# Designing an antibody Fv against a Roseibium Xre-family antitoxin

Target, the antitoxin sequence used: MNFSDLEELWDTLTEARTRTRPEREQQILDKVEKFDSIHLLEDLLEQHFQTTSIKDISETDFDAATTLAWILIRRLRKSESGSVH

Starting Fv: VH: DVQLQESGPSLVKPSQTLSLTCSVTGDSVRRNGGSWIRKFPGNRLEYMGYVSSRGRASYNPSLKSRISITRDTSKNQYYLDLNSVTTEDTATYYCANAGLRYWGQGTLVTVSA VL: DIVLTQSPATLSVTPGNSVSLSCRASQSIIPFLHWYQQKSHESPRLLIKYASTRLSGIPSRFRGRGRGTRFRLSINSVETEDFGMYFCQQSISTPPTFGGGTKLEIK

Backbone model:
Amino acid sequence: MNFSDLEELWDTLTEARTRTRPEREQQILDKVEKFDSIHLLEDLLEQHFQTTSIKDISETDFDAATTLAWILIRRLRKSESGSVH
Amino acid sequence: DVQLQESGPSLVKPSQTLSLTCSVTGDSVRRNGGSWIRKFPGNRLEYMGYVSSRGRASYNPSLKSRISITRDTSKNQYYLDLNSVTTEDTATYYCANAGLRYWGQGTLVTVSA
Amino acid sequence: DIVLTQSPATLSVTPGNSVSLSCRASQSIIPFLHWYQQKSHESPRLLIKYASTRLSGIPSRFRGRGRGTRFRLSINSVETEDFGMYFCQQSISTPPTFGGGTKLEIK
């Protein structure tokens, strides 16, 4: 990831940490559903944490899981907007 | 305890299809996905692809037109088919769970005329 | 693909001494780096996930650190069972990729 992408990701994660865990879960689900991509989130969570549900992620893995989920969401935004690079 | 074990031929001729089976005990392929990884001579590891607990496959782009990864939930098995093999496909083939935590013992497949 | 470069290729050590293995990524992988050990005739064994989290049953002499593009695996007071190959693997981008490995051998 380039420097600009890392800064935007960090800002997103920092804002998300001001919310409760159920709110963080729902925000991610809402964003992924907006891009009709729940199956991509399920595959991502399965590959990393052996579950398809963000609600089942252990407390110790939750930060890693949400980081990966937001990387996916940002990639989906770039694909929909026609962004390149 | 989760256990995976590869089975299939140890020798395949060029241009043929390499077909391997991964048998799983201690877990369900309906609930968890599975991956295939190979190790070439010289210790290079390559992730080949994965089939999800929902049956959705995802492949390394380097193999995309030659590879098929499937499953059978009643037999609790994953399958790898690699078409049109060459001697460069000679490797030890592993199946693993989706998280790459539990690995089979590996099976050496030699592609030779 | 994200390239992981491991160095050195071979590391010779006398048991009881400590070593450090390097893994460098071609772009930032944040902490999504994992370390595996593979002994002769065995399958890979996951040691450390997310740069620094030891799996259950892994001795405390194994420590991982790093983030971004530079990662290290340290082994304090190497024991005879530690000799073998060590691989890093990234999981931030598809396809997952592995480093070329470091062989840890007895001096």

The site was largely helical, with an acidic stretch (Glu42, Asp43, Glu46) leading into Gln47, His48 and Gln50, and a mostly nonpolar patch (Ala64, Thr67, Leu68, Ile71) beside Asp61 and Asp63. The prefixes H: and L: mark the antibody's heavy and light chains, each numbered sequentially; unprefixed residues are the target's. All structures and binding effects were computed, and none was measured.

## 1. H:G99P + L:P95S

This pair came out ahead of the starting Fv in the prediction and became the working design. In CDR-H3, H:Pro99 traded glycine's backbone hydrogen bond with Gln47 for packing against His48 and Gln50, and H:Tyr47 gained a hydrogen bond to Gln47. Neither residue at L:95 made steady contact. Proline may have helped by stiffening its loop, but the two substitutions were not tested separately.

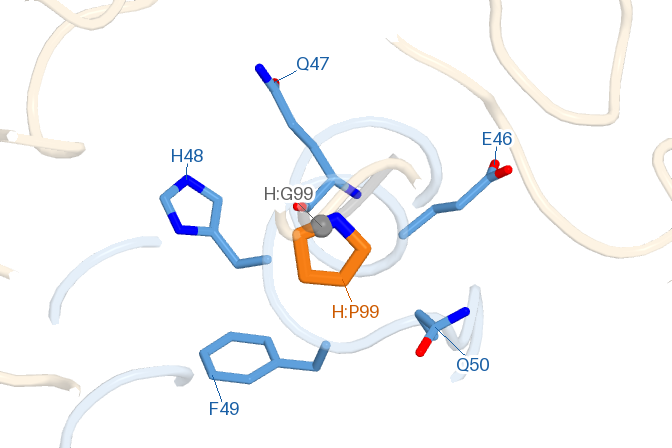
H:G99P beside target residues Glu46 to Gln50, with the old side chain gray, the new one orange and the target blue. Only one of the repeated predictions is pictured each time, with dashes for its possible hydrogen bonds; the text counts only contacts that most of the models share.

## 2. H:S53K

Predicted binding was weaker with H:S53K, which was dropped. In CDR-H2, H:Ser53 had hydrogen-bonded to Glu46 through both backbone and side chain. Lysine kept only the backbone bond and lay against Glu46 and Thr52. Its positive charge apparently could not replace a well-placed hydroxyl.

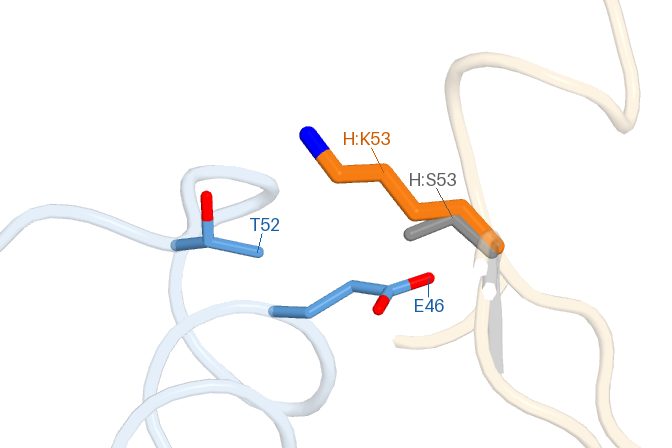
H:S53K with target Glu46 and Thr52.

## 3. H:P99N

H:P99N left predicted binding about the same. Asparagine still touched His48 and Gln50, restored the backbone bond with Gln47 and added a hydrogen bond to Gln50. Extra bonds brought no evident advantage, and proline stayed.

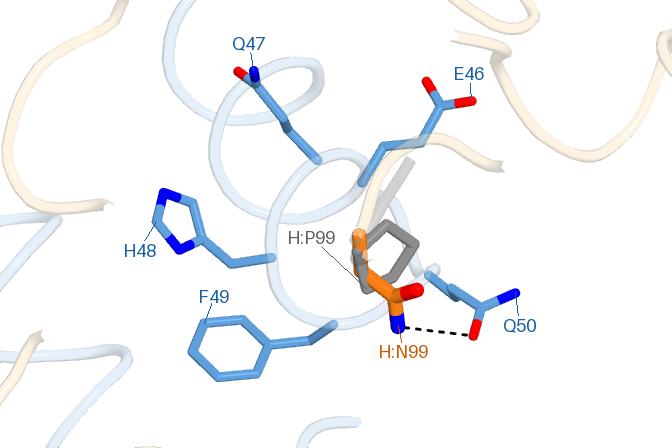
H:P99N beside target residues Glu46 to Gln50.

## 4. H:S52N

The prediction for H:S52N was roughly level with the working design. Serine had only grazed Asp43 and Glu46, whereas asparagine hydrogen-bonded to Asp43. H:Arg54 gained a salt bridge to Asp43, but H:Tyr47 lost its bond to Gln47. These changes may have cancelled, and serine was retained.

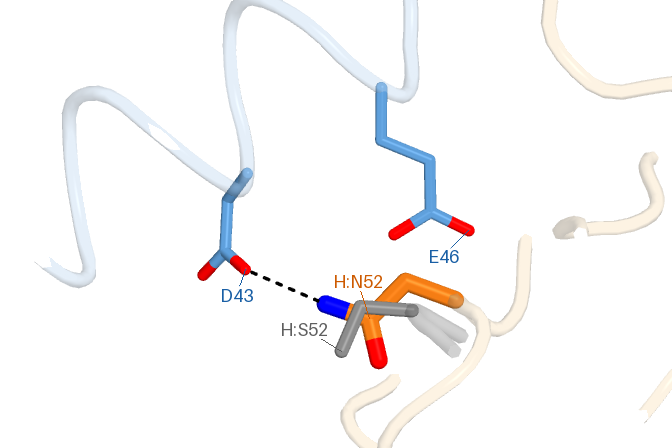
H:S52N with target Asp43 and Glu46.

## 5. L:S91R

L:S91R was predicted to boost binding and joined the working design. Arginine kept this CDR-L3 position's backbone hydrogen bond to His48, packed against that residue and bonded to the backbone of Gln47. Its long side chain probably brought a donor to a carbonyl beyond serine's reach. Elsewhere, H:Tyr50 gained contact with Asp43 and L:Ile92 with Met1, while H:Ala98 lost contact with Gln47.

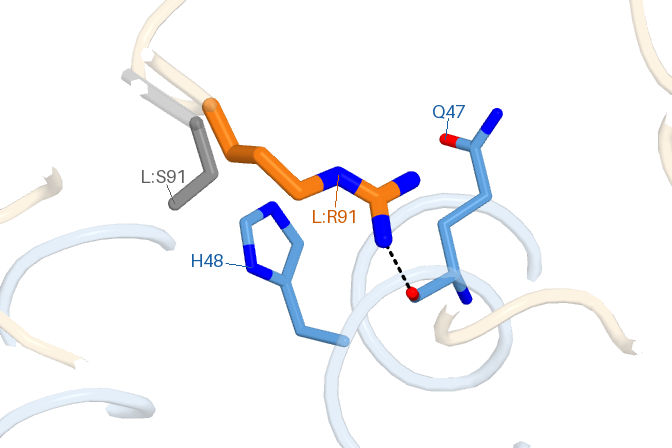
L:S91R with target Gln47 and His48.

## 6. H:R31K

Predicted binding barely moved with H:R31K, which was not kept. Both residues only brushed Glu46 from CDR-H1, so exchanging one positive side chain for another had little to disturb.

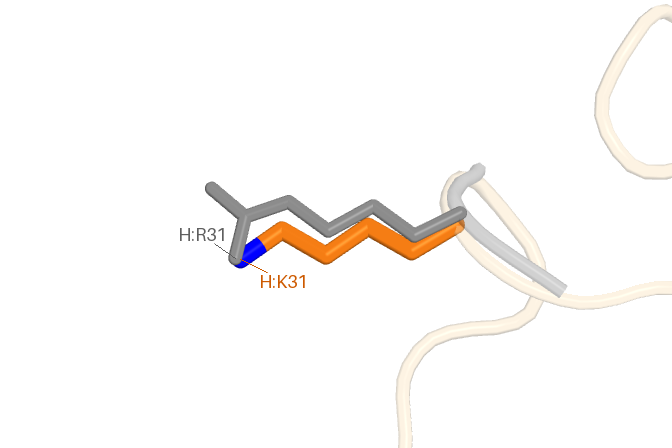
H:R31K, with no target residue near enough to draw.

## 7. H:N32T + L:F32M

Together, these substitutions came out behind in the prediction and were discarded. H:Thr32 touched Gln50 but lacked asparagine's hydrogen bond to it. L:Met32 met Ala64, Thr67 and Leu68, as phenylalanine had, and H:Tyr50 lost contact with Asp43. This design alone could not show which substitution was responsible.

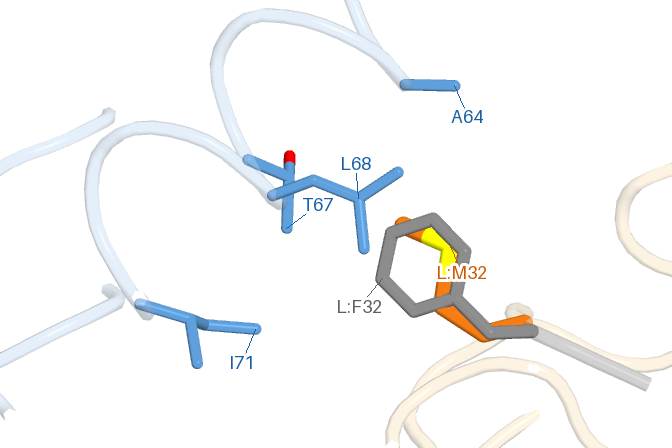
L:F32M with target Ala64, Thr67, Leu68 and Ile71.

## 8. H:R101Q

H:R101Q made no appreciable difference to predicted binding. Neither residue at this CDR-H3 position had steady contact with the target, which probably explained why the charge was dispensable. Arginine remained.

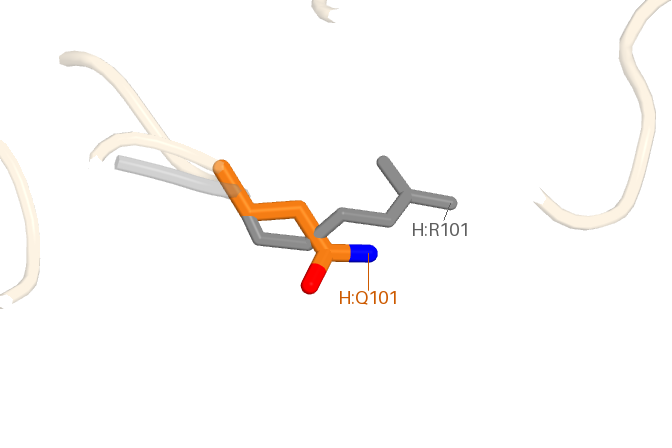
H:R101Q, with no target residue within drawing range.

## 9. L:F32M

On its own, L:F32M was predicted to diminish binding, so phenylalanine stayed. Methionine again reached Ala64, Thr67 and Leu68 from CDR-L1, but a flexible chain may have covered them less snugly than a flat ring. H:Ala98 shifted from Glu46 to Gln47, H:Tyr50 left Asp43, and L:Ser28 lost its backbone bond with Met1. This substitution could thus account for the outcome of design 7, leaving the effect of H:N32T unknown.

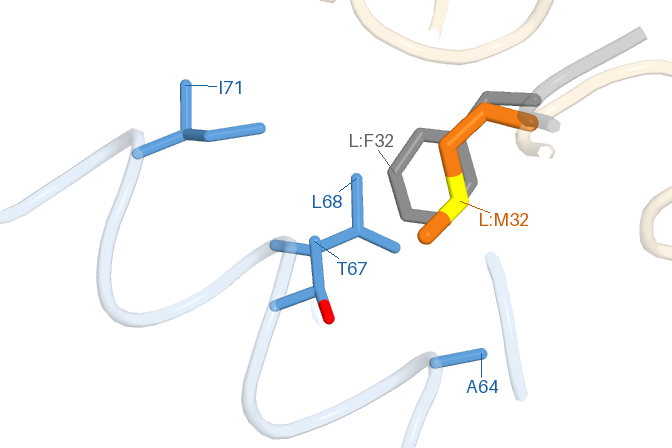
L:F32M alone, with target Ala64, Thr67, Leu68 and Ile71.

## 10. H:S53M

H:S53M fell behind in the prediction and was set aside. Like lysine, methionine kept the backbone bond to Glu46 and rested on Glu46 and Thr52. L:Ser28 picked up Phe3, but contacts with Met1 and Asp43 were lost elsewhere. Both long replacements lacked serine's side-chain bond to Glu46, the likeliest shared cause.

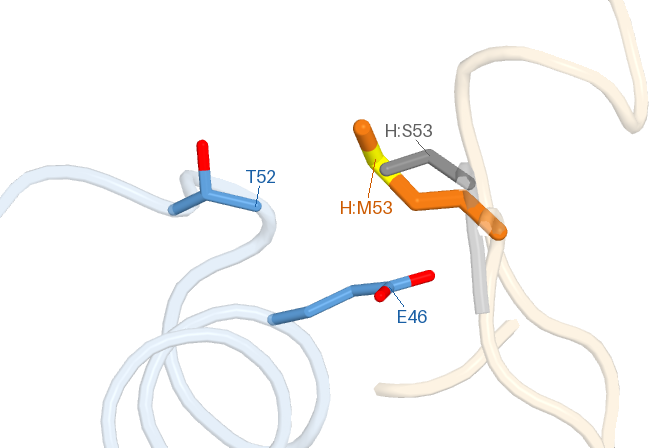
H:S53M with target Glu46 and Thr52.

## 11. L:R91M

With L:R91M, predicted binding was weaker, and arginine was kept. Methionine packed on Gln47 and His48 and preserved the backbone bond to His48, but could not donate a hydrogen bond to the Gln47 backbone. L:Ile92 also lost Met1. Arginine's polar tip therefore seemed to matter beyond its length.

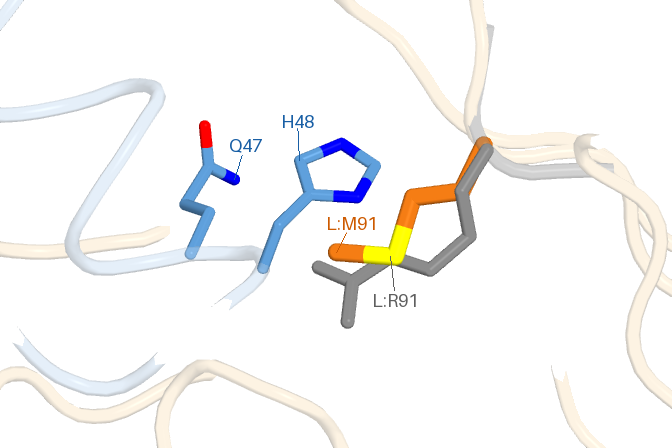
L:R91M with target Gln47 and His48.

## 12. H:P99N

Retried with L:Arg91 present, H:P99N again drew about level in the prediction. Proline now lay against Gln47, His48 and Gln50, whereas asparagine engaged only Gln50, by packing and a hydrogen bond. The bond may have offset the lost packing, and the working design was unchanged.

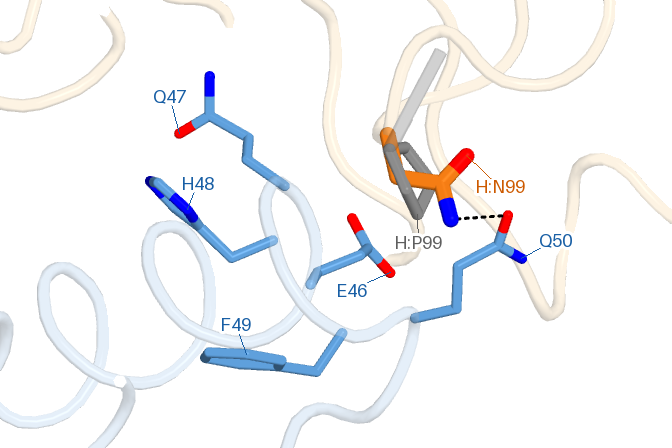
H:P99N beside target residues Glu46 to Gln50.

## 13. L:F32V

Predicted binding was far weaker with L:F32V, which was rejected. Valine kept contact with Leu68 but gave up Ala64 and Thr67. L:Arg91 also lost its backbone bond to His48, and L:Ile92 its contact with Met1. The short side chain probably left the patch underfilled and unsettled neighbouring CDR-L3.

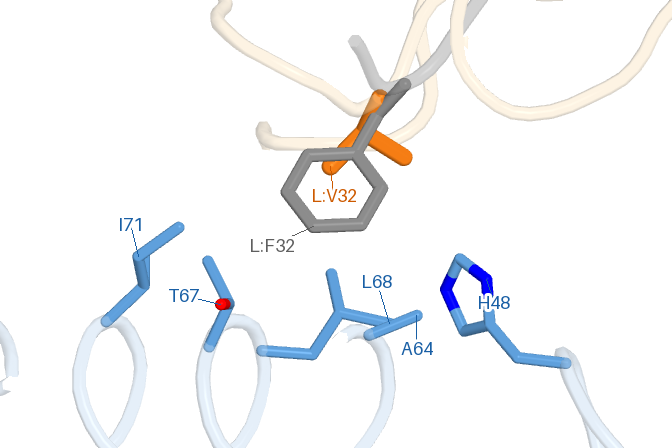
L:F32V with target His48, Ala64, Thr67, Leu68 and Ile71.

## 14. L:P31Y

L:P31Y came out ahead in the prediction and was carried forward. Proline had made no steady contact from this CDR-L1 position. Tyrosine packed against Ala64 and hydrogen-bonded to both Asp63 and the Ala64 backbone. A ring tipped with a hydroxyl seemed well suited to this border between nonpolar and acidic surface.

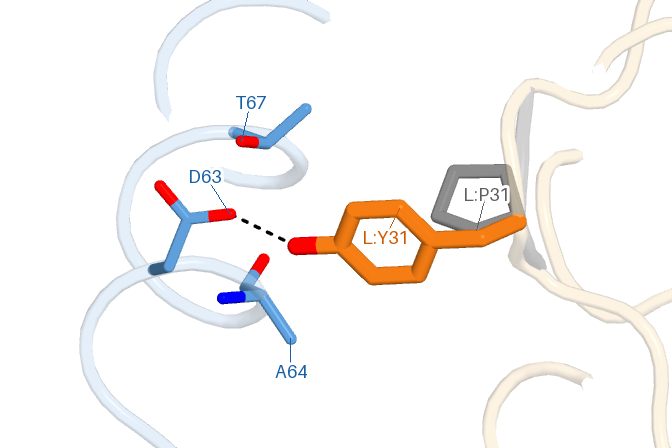
L:P31Y with target Asp63, Ala64 and Thr67.

## 15. L:S28M

L:S28M had little effect on predicted binding and was not adopted. Methionine touched Leu6 as serine had, but the backbone bond with Met1 disappeared. That bond, at the target's presumably mobile N-terminus, may have been worth little.

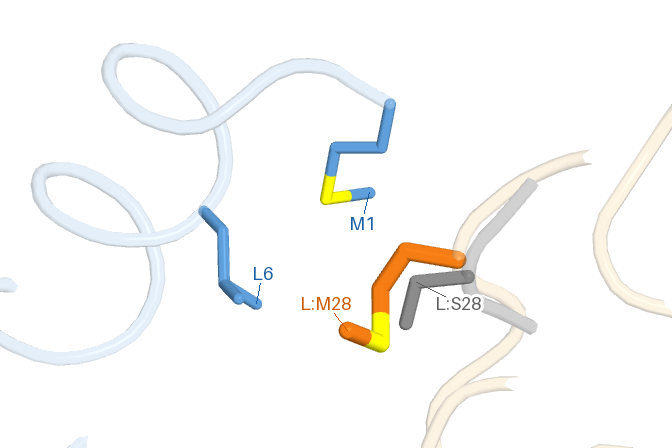
L:S28M with target Met1 and Leu6.

## 16. L:Y31I

L:Y31I was predicted to diminish binding, so tyrosine stayed. Isoleucine, shorter and without a hydroxyl, lost Asp63 and Ala64 and made no steady contact. H:Asn32 gained packing on Gln50, while H:Tyr50 lost Asp43. The earlier gain therefore seemed to come from tyrosine itself, rather than simply from removing proline.

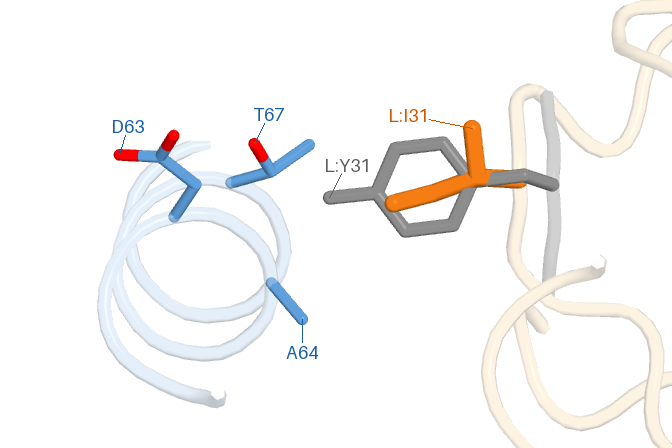
L:Y31I with target Asp63, Ala64 and Thr67.

## 17. L:S28A

The prediction was essentially unchanged by L:S28A, and serine was retained. Alanine preserved both the backbone bond with Met1 and the contact with Leu6, suggesting that the hydroxyl contributed little.

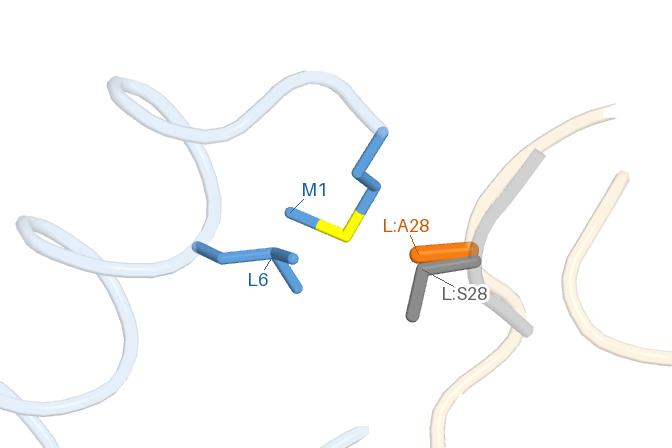
L:S28A with target Met1 and Leu6.

## The resulting antibody

Design 14 was the best overall, carrying H:G99P + L:P95S + L:S91R + L:P31Y. Its predicted binding was far stronger than that of the starting Fv, and its interface was modelled with confidence.

Final Fv: VH: DVQLQESGPSLVKPSQTLSLTCSVTGDSVRRNGGSWIRKFPGNRLEYMGYVSSRGRASYNPSLKSRISITRDTSKNQYYLDLNSVTTEDTATYYCANAPLRYWGQGTLVTVSA VL: DIVLTQSPATLSVTPGNSVSLSCRASQSIIYFLHWYQQKSHESPRLLIKYASTRLSGIPSRFRGRGRGTRFRLSINSVETEDFGMYFCQQRISTSPTFGGGTKLEIK

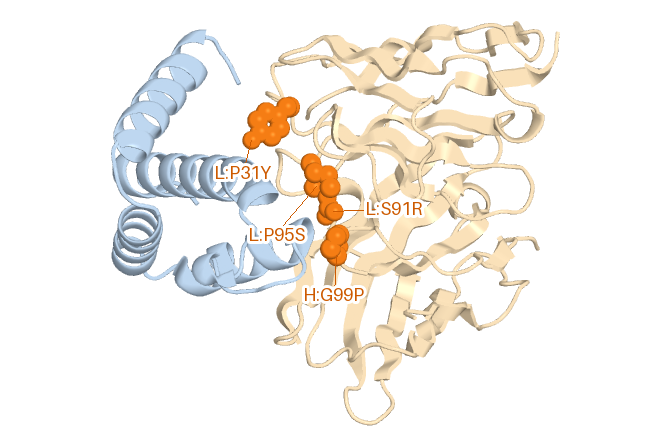
The final complex, with the target pale blue, the binder pale orange and the side chains that differ from the start as orange spheres.

## What this target wants from a binder

The predictions favored a large aromatic at L:32 over Ala64, Thr67 and Leu68, with tyrosine beside it at L:31 to reach Asp63 and Ala64. They also favored arginine at L:91, a long donor for the Gln47 backbone that packed on His48, and a small hydroxyl at H:53 for Glu46. Proline and asparagine served about equally at H:99, and the substitutions tried at H:31, H:52, H:101 and L:28 mattered little.

The final model also paired H:Arg56 with Glu42 and Asp43, L:Lys49 with Asp61, H:Tyr50 with Glu46 and L:Tyr50 with His48, although these binder positions were never varied.

The changes to avoid, by these predictions, were long side chains at H:53, aliphatic replacements for L:Tyr31 or L:Arg91 and, above all, shrinking L:Phe32.